Q: What surface of the target does this binder cover?

A: A patch of short strands and their neighbouring loops on a nucleotidyltransferase from Micrococcales, of which the sequence used may be a single domain.

Q: Here is the target: MRRTVEPAEVWTGPSGAPERLVWRARRYRVSDTPTPLVGPADWWHPFDGHDVAPGRAPLAITGWRFQASADDGETHVFDVGHDGRHWQVFRVFD

And the starting design, a 65-residue minibinder: PPPLTREEKVVLIAAAAEKNFPFVSEETAERLVERYVDLYGKDGPDVRDKALAFVRREAKKEAAQ

Structure prediction before any mutation:
Amino acid sequence: MRRTVEPAEVWTGPSGAPERLVWRARRYRVSDTPTPLVGPADWWHPFDGHDVAPGRAPLAITGWRFQASADDGETHVFDVGHDGRHWQVFRVFD
Amino acid sequence: PPPLTREEKVVLIAAAAEKNFPFVSEETAERLVERYVDLYGKDGPDVRDKALAFVRREAKKEAAQ
């Protein structure tokens, strides 16, 4: 497992679940049923000097975990999330 | 993390163009983004939005031929 914060583009279907991903110049197609990730609405944001604050954000779907494969068969499990502007990859499992 | 390579920038911005402009094919998006990055683009906070605007304009012109 690798932690990262890397830009991505993600296509979602009608349910909002990921179907396709572009990461590091490679196009991936989702090959399983994505699992919603639940946590505090802002847990993926780094907070300098504010690790824990009163009135923590409510629980929400913060992202998705899914397996995806490129055309050459390269396959990873990805954790992705949308920060209000852009999609990010924040974990990659080999 | 290391800065994005040229190829990584092109493919990522092209993917964004495909999402934002459904009339634009993958091939057209990559070709036009590559042209923008090579001719005009330098790294900066606005490069994605400017490349997207360029793709929208140029792809519309091609579709109207």

How do they meet?

A: The binder's first helix lies across target Pro7, Glu9, Trp11, Val22 and Ala25. Its second helix reaches target Arg27, and its third reaches Glu9 and His86. Nothing here is measured; structures and binding outcomes alike are computed. Each variant is made from the best design so far, the incumbent, and compared with it.

Q: Does the binder swap V11L weaken or strengthen the association?

A: It is predicted to strengthen it, and becomes the incumbent. Binder Val11, in the first helix, touches only target Ala25, while leucine also reaches Val22, Arg26 and Arg27. That wider coverage may outweigh the packing that binder Leu12 and Lys19 lose against target Glu9.

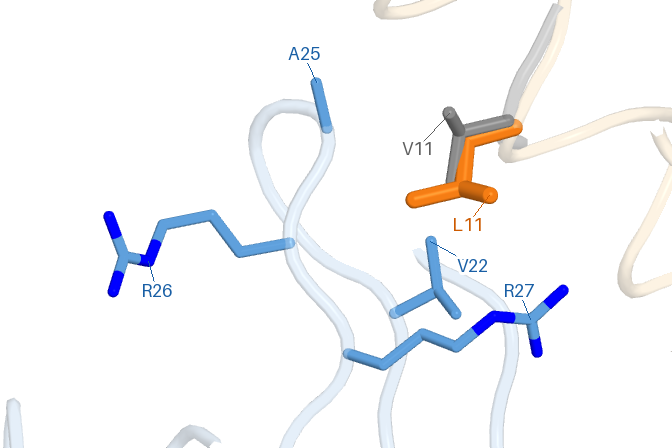
V11L, with the old side chain gray, the new one orange, and target Val22, Ala25, Arg26 and Arg27 blue. Here and below, any dashes link polar atoms that lie close in one sampled model; the text follows the consensus of the predictions, so the two can differ.

Q: What's the verdict on L11V, E18M, K19N and V37F together?

A: Unfavourable, with far weaker predicted binding. The swaps remove the charges that pair binder Glu18 with target Arg27 and binder Lys19 with target Glu9. That may matter, but the variant cannot be placed reliably, and no single swap can be blamed.

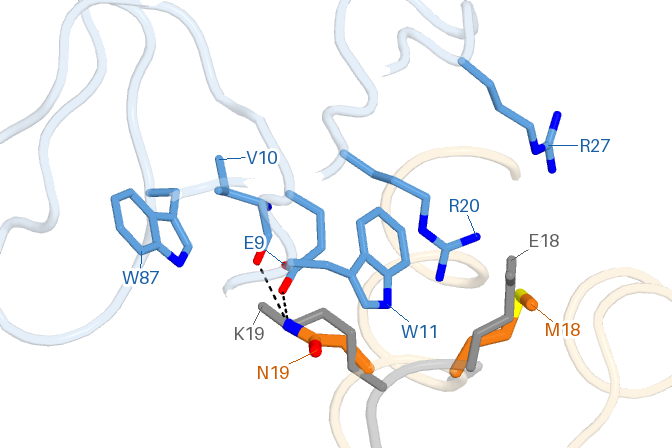
K19N and E18M, with target Glu9, Val10, Trp11 and Arg27.

Q: Is the variant with L11V and K42E a stronger binder than the incumbent?

A: Yes, stronger in the prediction, and both swaps carry forward. Binder Val11 again touches only target Ala25, while binder Pro1 gains contact with target Glu6, and binder Pro2 and Leu4 with target Arg24. Only K42E now separates this design from the start, suggesting that it helps. Neither residue at that loop position holds a target contact, so the mechanism is unclear.

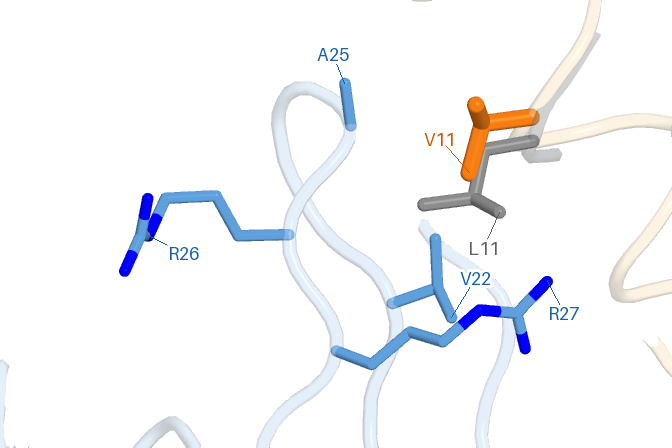
L11V, with target Val22, Ala25, Arg26 and Arg27.

Q: Does combining K19N, F21W, S25G and V37F leave binding unchanged?

A: No, predicted binding goes up, making this the incumbent. In the first helix, binder Asn19 replaces lysine's salt bridge to target Glu9 with a hydrogen bond and packing, while still touching Trp11 and bonding to the Val10 backbone. A short amide plausibly suits this strand. The other swapped positions have no lasting target contact, but credit belongs to the whole set.

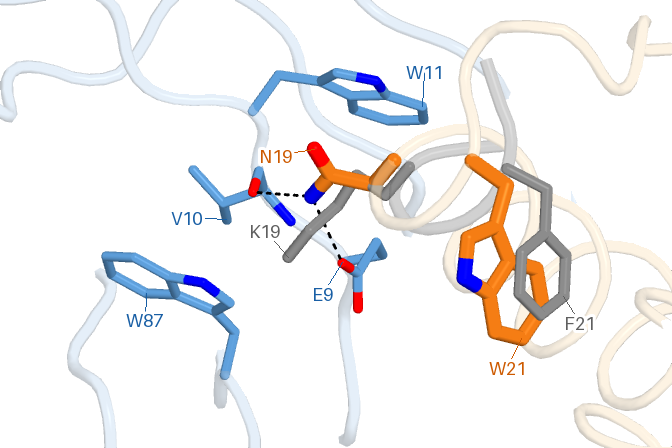
K19N and F21W, with target Glu9, Val10 and Trp11.

Q: Should N19F and R48M go into the affinity-maturation round?

A: No; they are expected to undermine binding badly, and no dependable complex emerges. Binder Asn19 and third-helix Arg48 both make polar contacts with target Glu9, and Arg48 also hydrogen-bonds to target His86. Nonpolar replacements probably leave that glutamate short of partners.

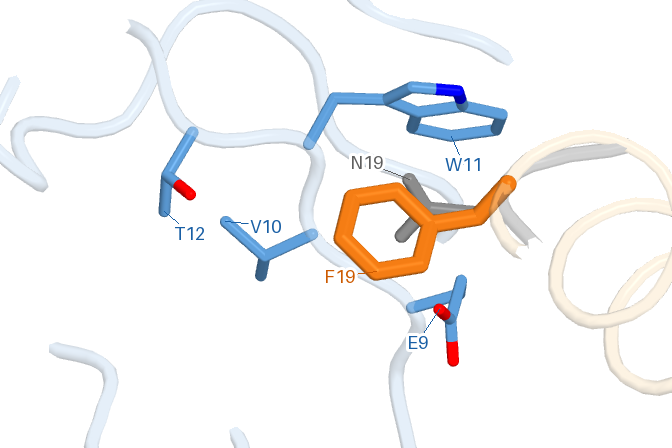
N19F laid onto the incumbent's pose, with target Glu9, Val10, Trp11 and Thr12.

Q: Do V11M and L12I weaken or strengthen the association?

A: They weaken it, by the prediction. Binder Met11 keeps target Ala25 and adds Arg27, and binder Ile12 rests against target Pro7 and Ala8 as leucine does. Binder Arg48 loses its hydrogen bond to target His86, which may contribute. Extra reach does not guarantee a better fit.

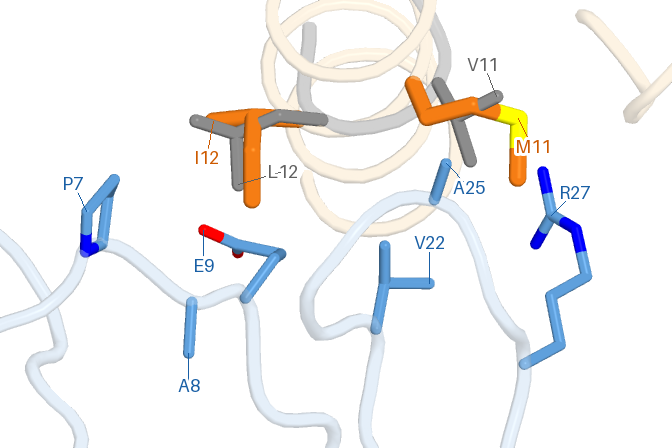
V11M and L12I, with target Pro7, Ala8, Ala25 and Arg27.

Q: What's the verdict on N20E with E34N?

A: Unfavourable, with much weaker computed binding. These positions, in the first and second helices, do not engage the target before or after. Elsewhere, the losses include binder Glu8's salt bridge to target Arg24 and binder Asn19's packing against target Glu9. The effect looks indirect, and the contacts do not reveal its origin.

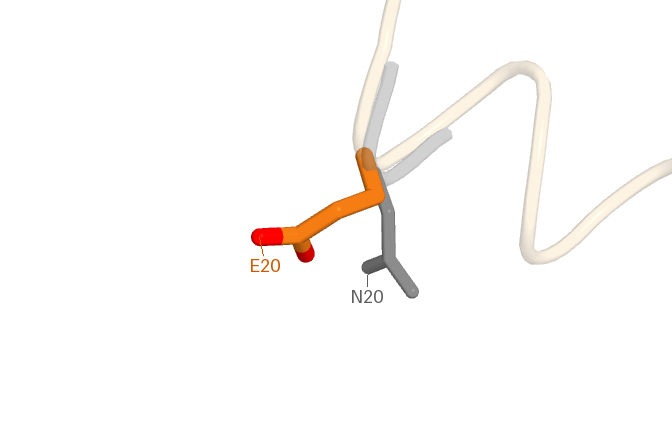
N20E, with no target residue close enough to draw.

Q: Is the variant with E18V and D46G a stronger binder than the incumbent?

A: No, it is modelled as far weaker, with no trustworthy placement. Valine cannot keep binder Glu18's salt bridge to target Arg27. Binder Asp46 has no regular partner on the target, though glycine could loosen its loop.

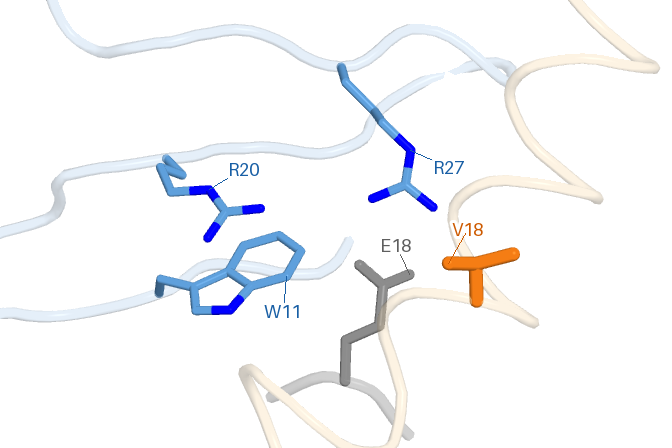
E18V laid onto the incumbent's pose, with target Trp11, Arg20 and Arg27.

Q: Do L12F and D49N leave binding unchanged?

A: No, predicted binding falls sharply, and the bound arrangement is uncertain. Binder Leu12 fits against target Pro7 and Ala8, where an aromatic ring may be too bulky. Binder Asp49, in the third helix, only grazes target Arg85, but its swap cannot be cleared.

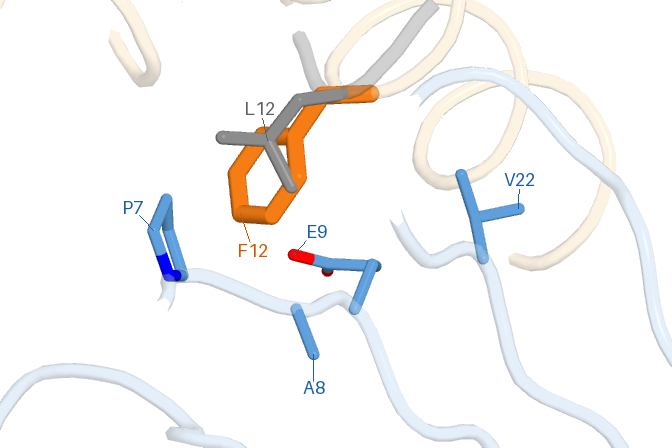
L12F, with target Pro7, Ala8, Glu9 and Val22.

Q: Should E8R go forward into affinity maturation?

A: No; it is predicted to undermine binding severely, leaving no convincing complex. Binder Glu8, early in the first helix, lies against target Arg24 and Ala25 and forms a salt bridge with that arginine. Reversing its charge likely turns attraction into repulsion.

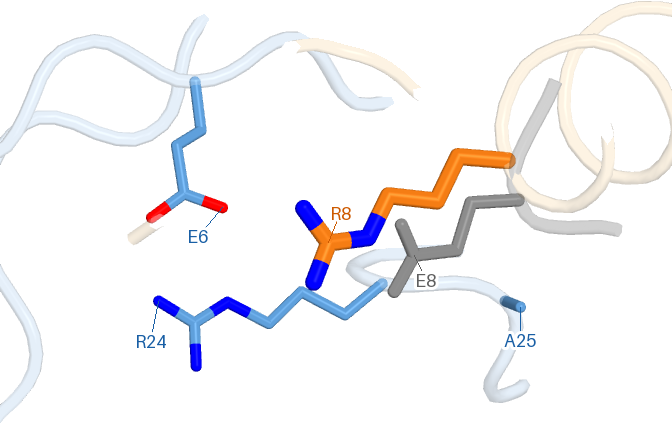
E8R, with target Glu6, Arg24 and Ala25.

Q: Does E18V alone weaken or strengthen the association?

A: It greatly weakens the modelled association. Binder Val18 loses the salt bridge to target Arg27 and finds no replacement, and binder Glu7 comes off target Ala25. A new hydrogen bond from binder Asn19 to target Trp11 does not compensate. The charge pair appears important, and the damage does not require D46G.

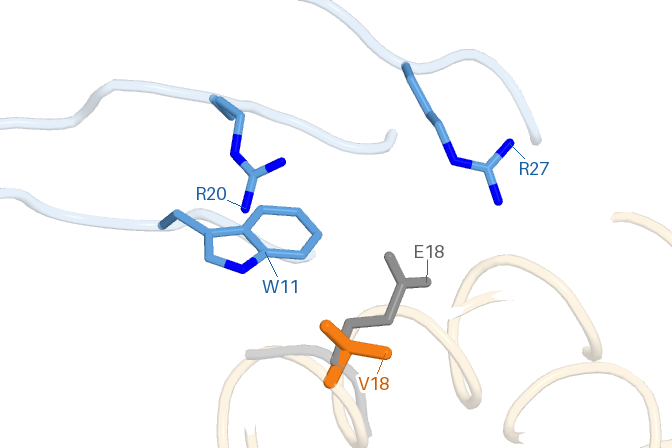
E18V, with target Trp11, Arg20 and Arg27.

Q: What's the verdict on E8F with A16L?

A: Unfavourable: predicted binding is far weaker, and the binder's position is unresolved. Phenylalanine cannot form binder Glu8's salt bridge with target Arg24. Binder Ala16 just brushes target Glu9, so leucine might add crowding.

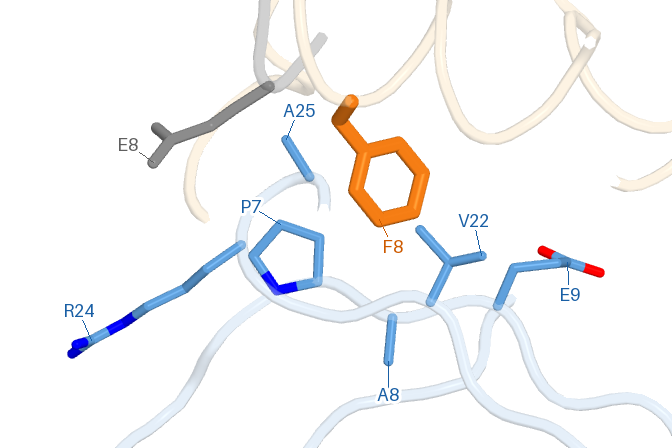
E8F, with target Pro7, Val22, Arg24 and Ala25.

Q: Is the V11A variant a stronger binder than the incumbent?

A: No, it is computed to be much weaker, with no reliable docking. Binder Val11 sits against target Ala25, and alanine is probably too small to fill that space. A modest-looking contact can matter a great deal.

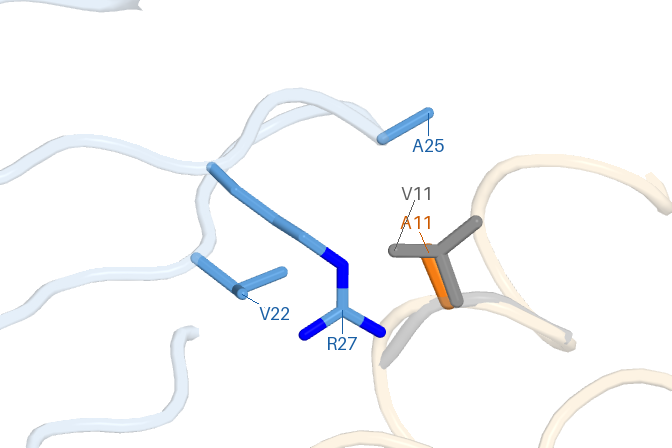
V11A laid onto the incumbent's pose, with target Val22, Ala25 and Arg27.

Q: Do P2E, V11A, L12I and D49E leave binding unchanged?

A: No, expected binding drops steeply, and the new contacts cannot be read. In the incumbent, binder Pro2 makes a backbone hydrogen bond with target Arg24, while binder Val11 and Leu12 cover the target's loops. V11A is damaging alone and could suffice, so this says little about the other swaps.

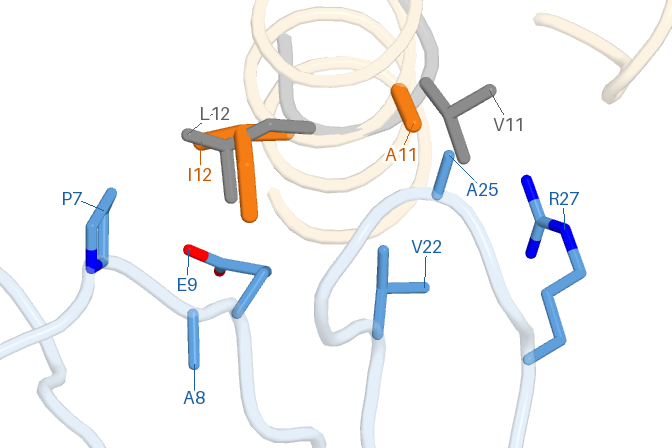
V11A and L12I, with target Pro7, Ala8, Val22 and Ala25.

Q: Should N19V go into the affinity-maturation round?

A: No; the prediction has it undermining binding heavily. Binder Val19 still touches target Trp11, but asparagine's hydrogen bonds to target Glu9 and the Val10 backbone disappear, as does binder Glu8's salt bridge to target Arg24. Packing alone seems insufficient here.

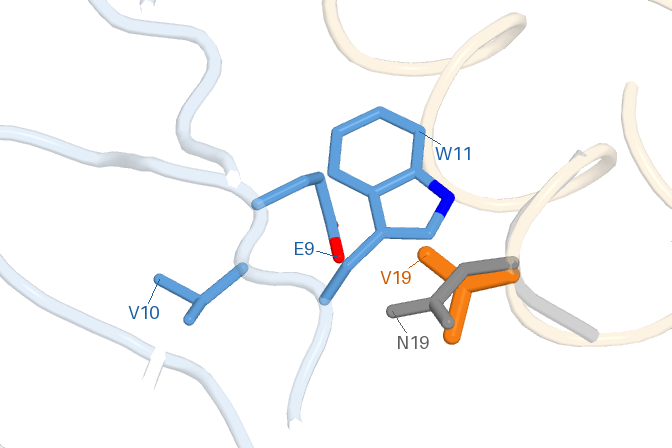
N19V, with target Glu9, Val10 and Trp11.

Q: Does L12V weaken or strengthen the association?

A: Neither; predicted binding is about the same, so the incumbent stays. Binder Val12 retains leucine's contacts with target Pro7 and Ala8. Gains elsewhere, including a backbone hydrogen bond from binder Pro3 to target Arg24, may offset losses such as binder Glu30's salt bridge to target Arg27.

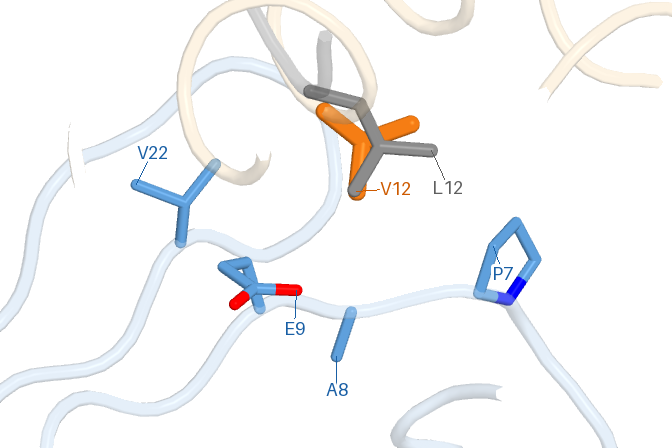
L12V, with target Pro7, Ala8, Glu9 and Val22.

Q: Which design is best overall?

A: The one carrying K19N, F21W, S25G, V37F and K42E. It has a confidently modelled interface and is predicted to bind far better than the start: PPPLTREEKVVLIAAAAENNWPFVGEETAERLVERYFDLYGEDGPDVRDKALAFVRREAKKEAAQ

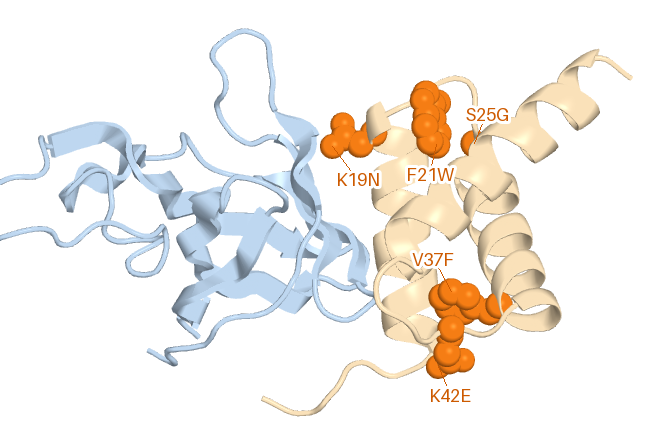
The final complex, with the target pale blue, the binder pale orange, and side chains that differ from the start as orange spheres.

Q: What does this target want from a binder?

A: The predictions favour a first helix with a nonpolar middle flanked by acids: binder Glu8 for target Arg24, and binder Glu18 for target Arg27. Binder position 11 suits valine, or leucine in the starting background, and position 12 suits leucine or valine. Position 19 favours a polar side chain such as asparagine that can engage target Glu9 and the Val10 backbone. Binder Ala15, Glu26, Glu30 and Arg48 also line the interface, though none is tested alone.

The predictions argue against removing either flanking acid, shrinking position 11 to alanine, or making position 19 nonpolar. An aromatic ring at position 12 is suspect too, though seen only alongside another swap. Positions away from the target also need care, since swaps there can move predicted binding either way.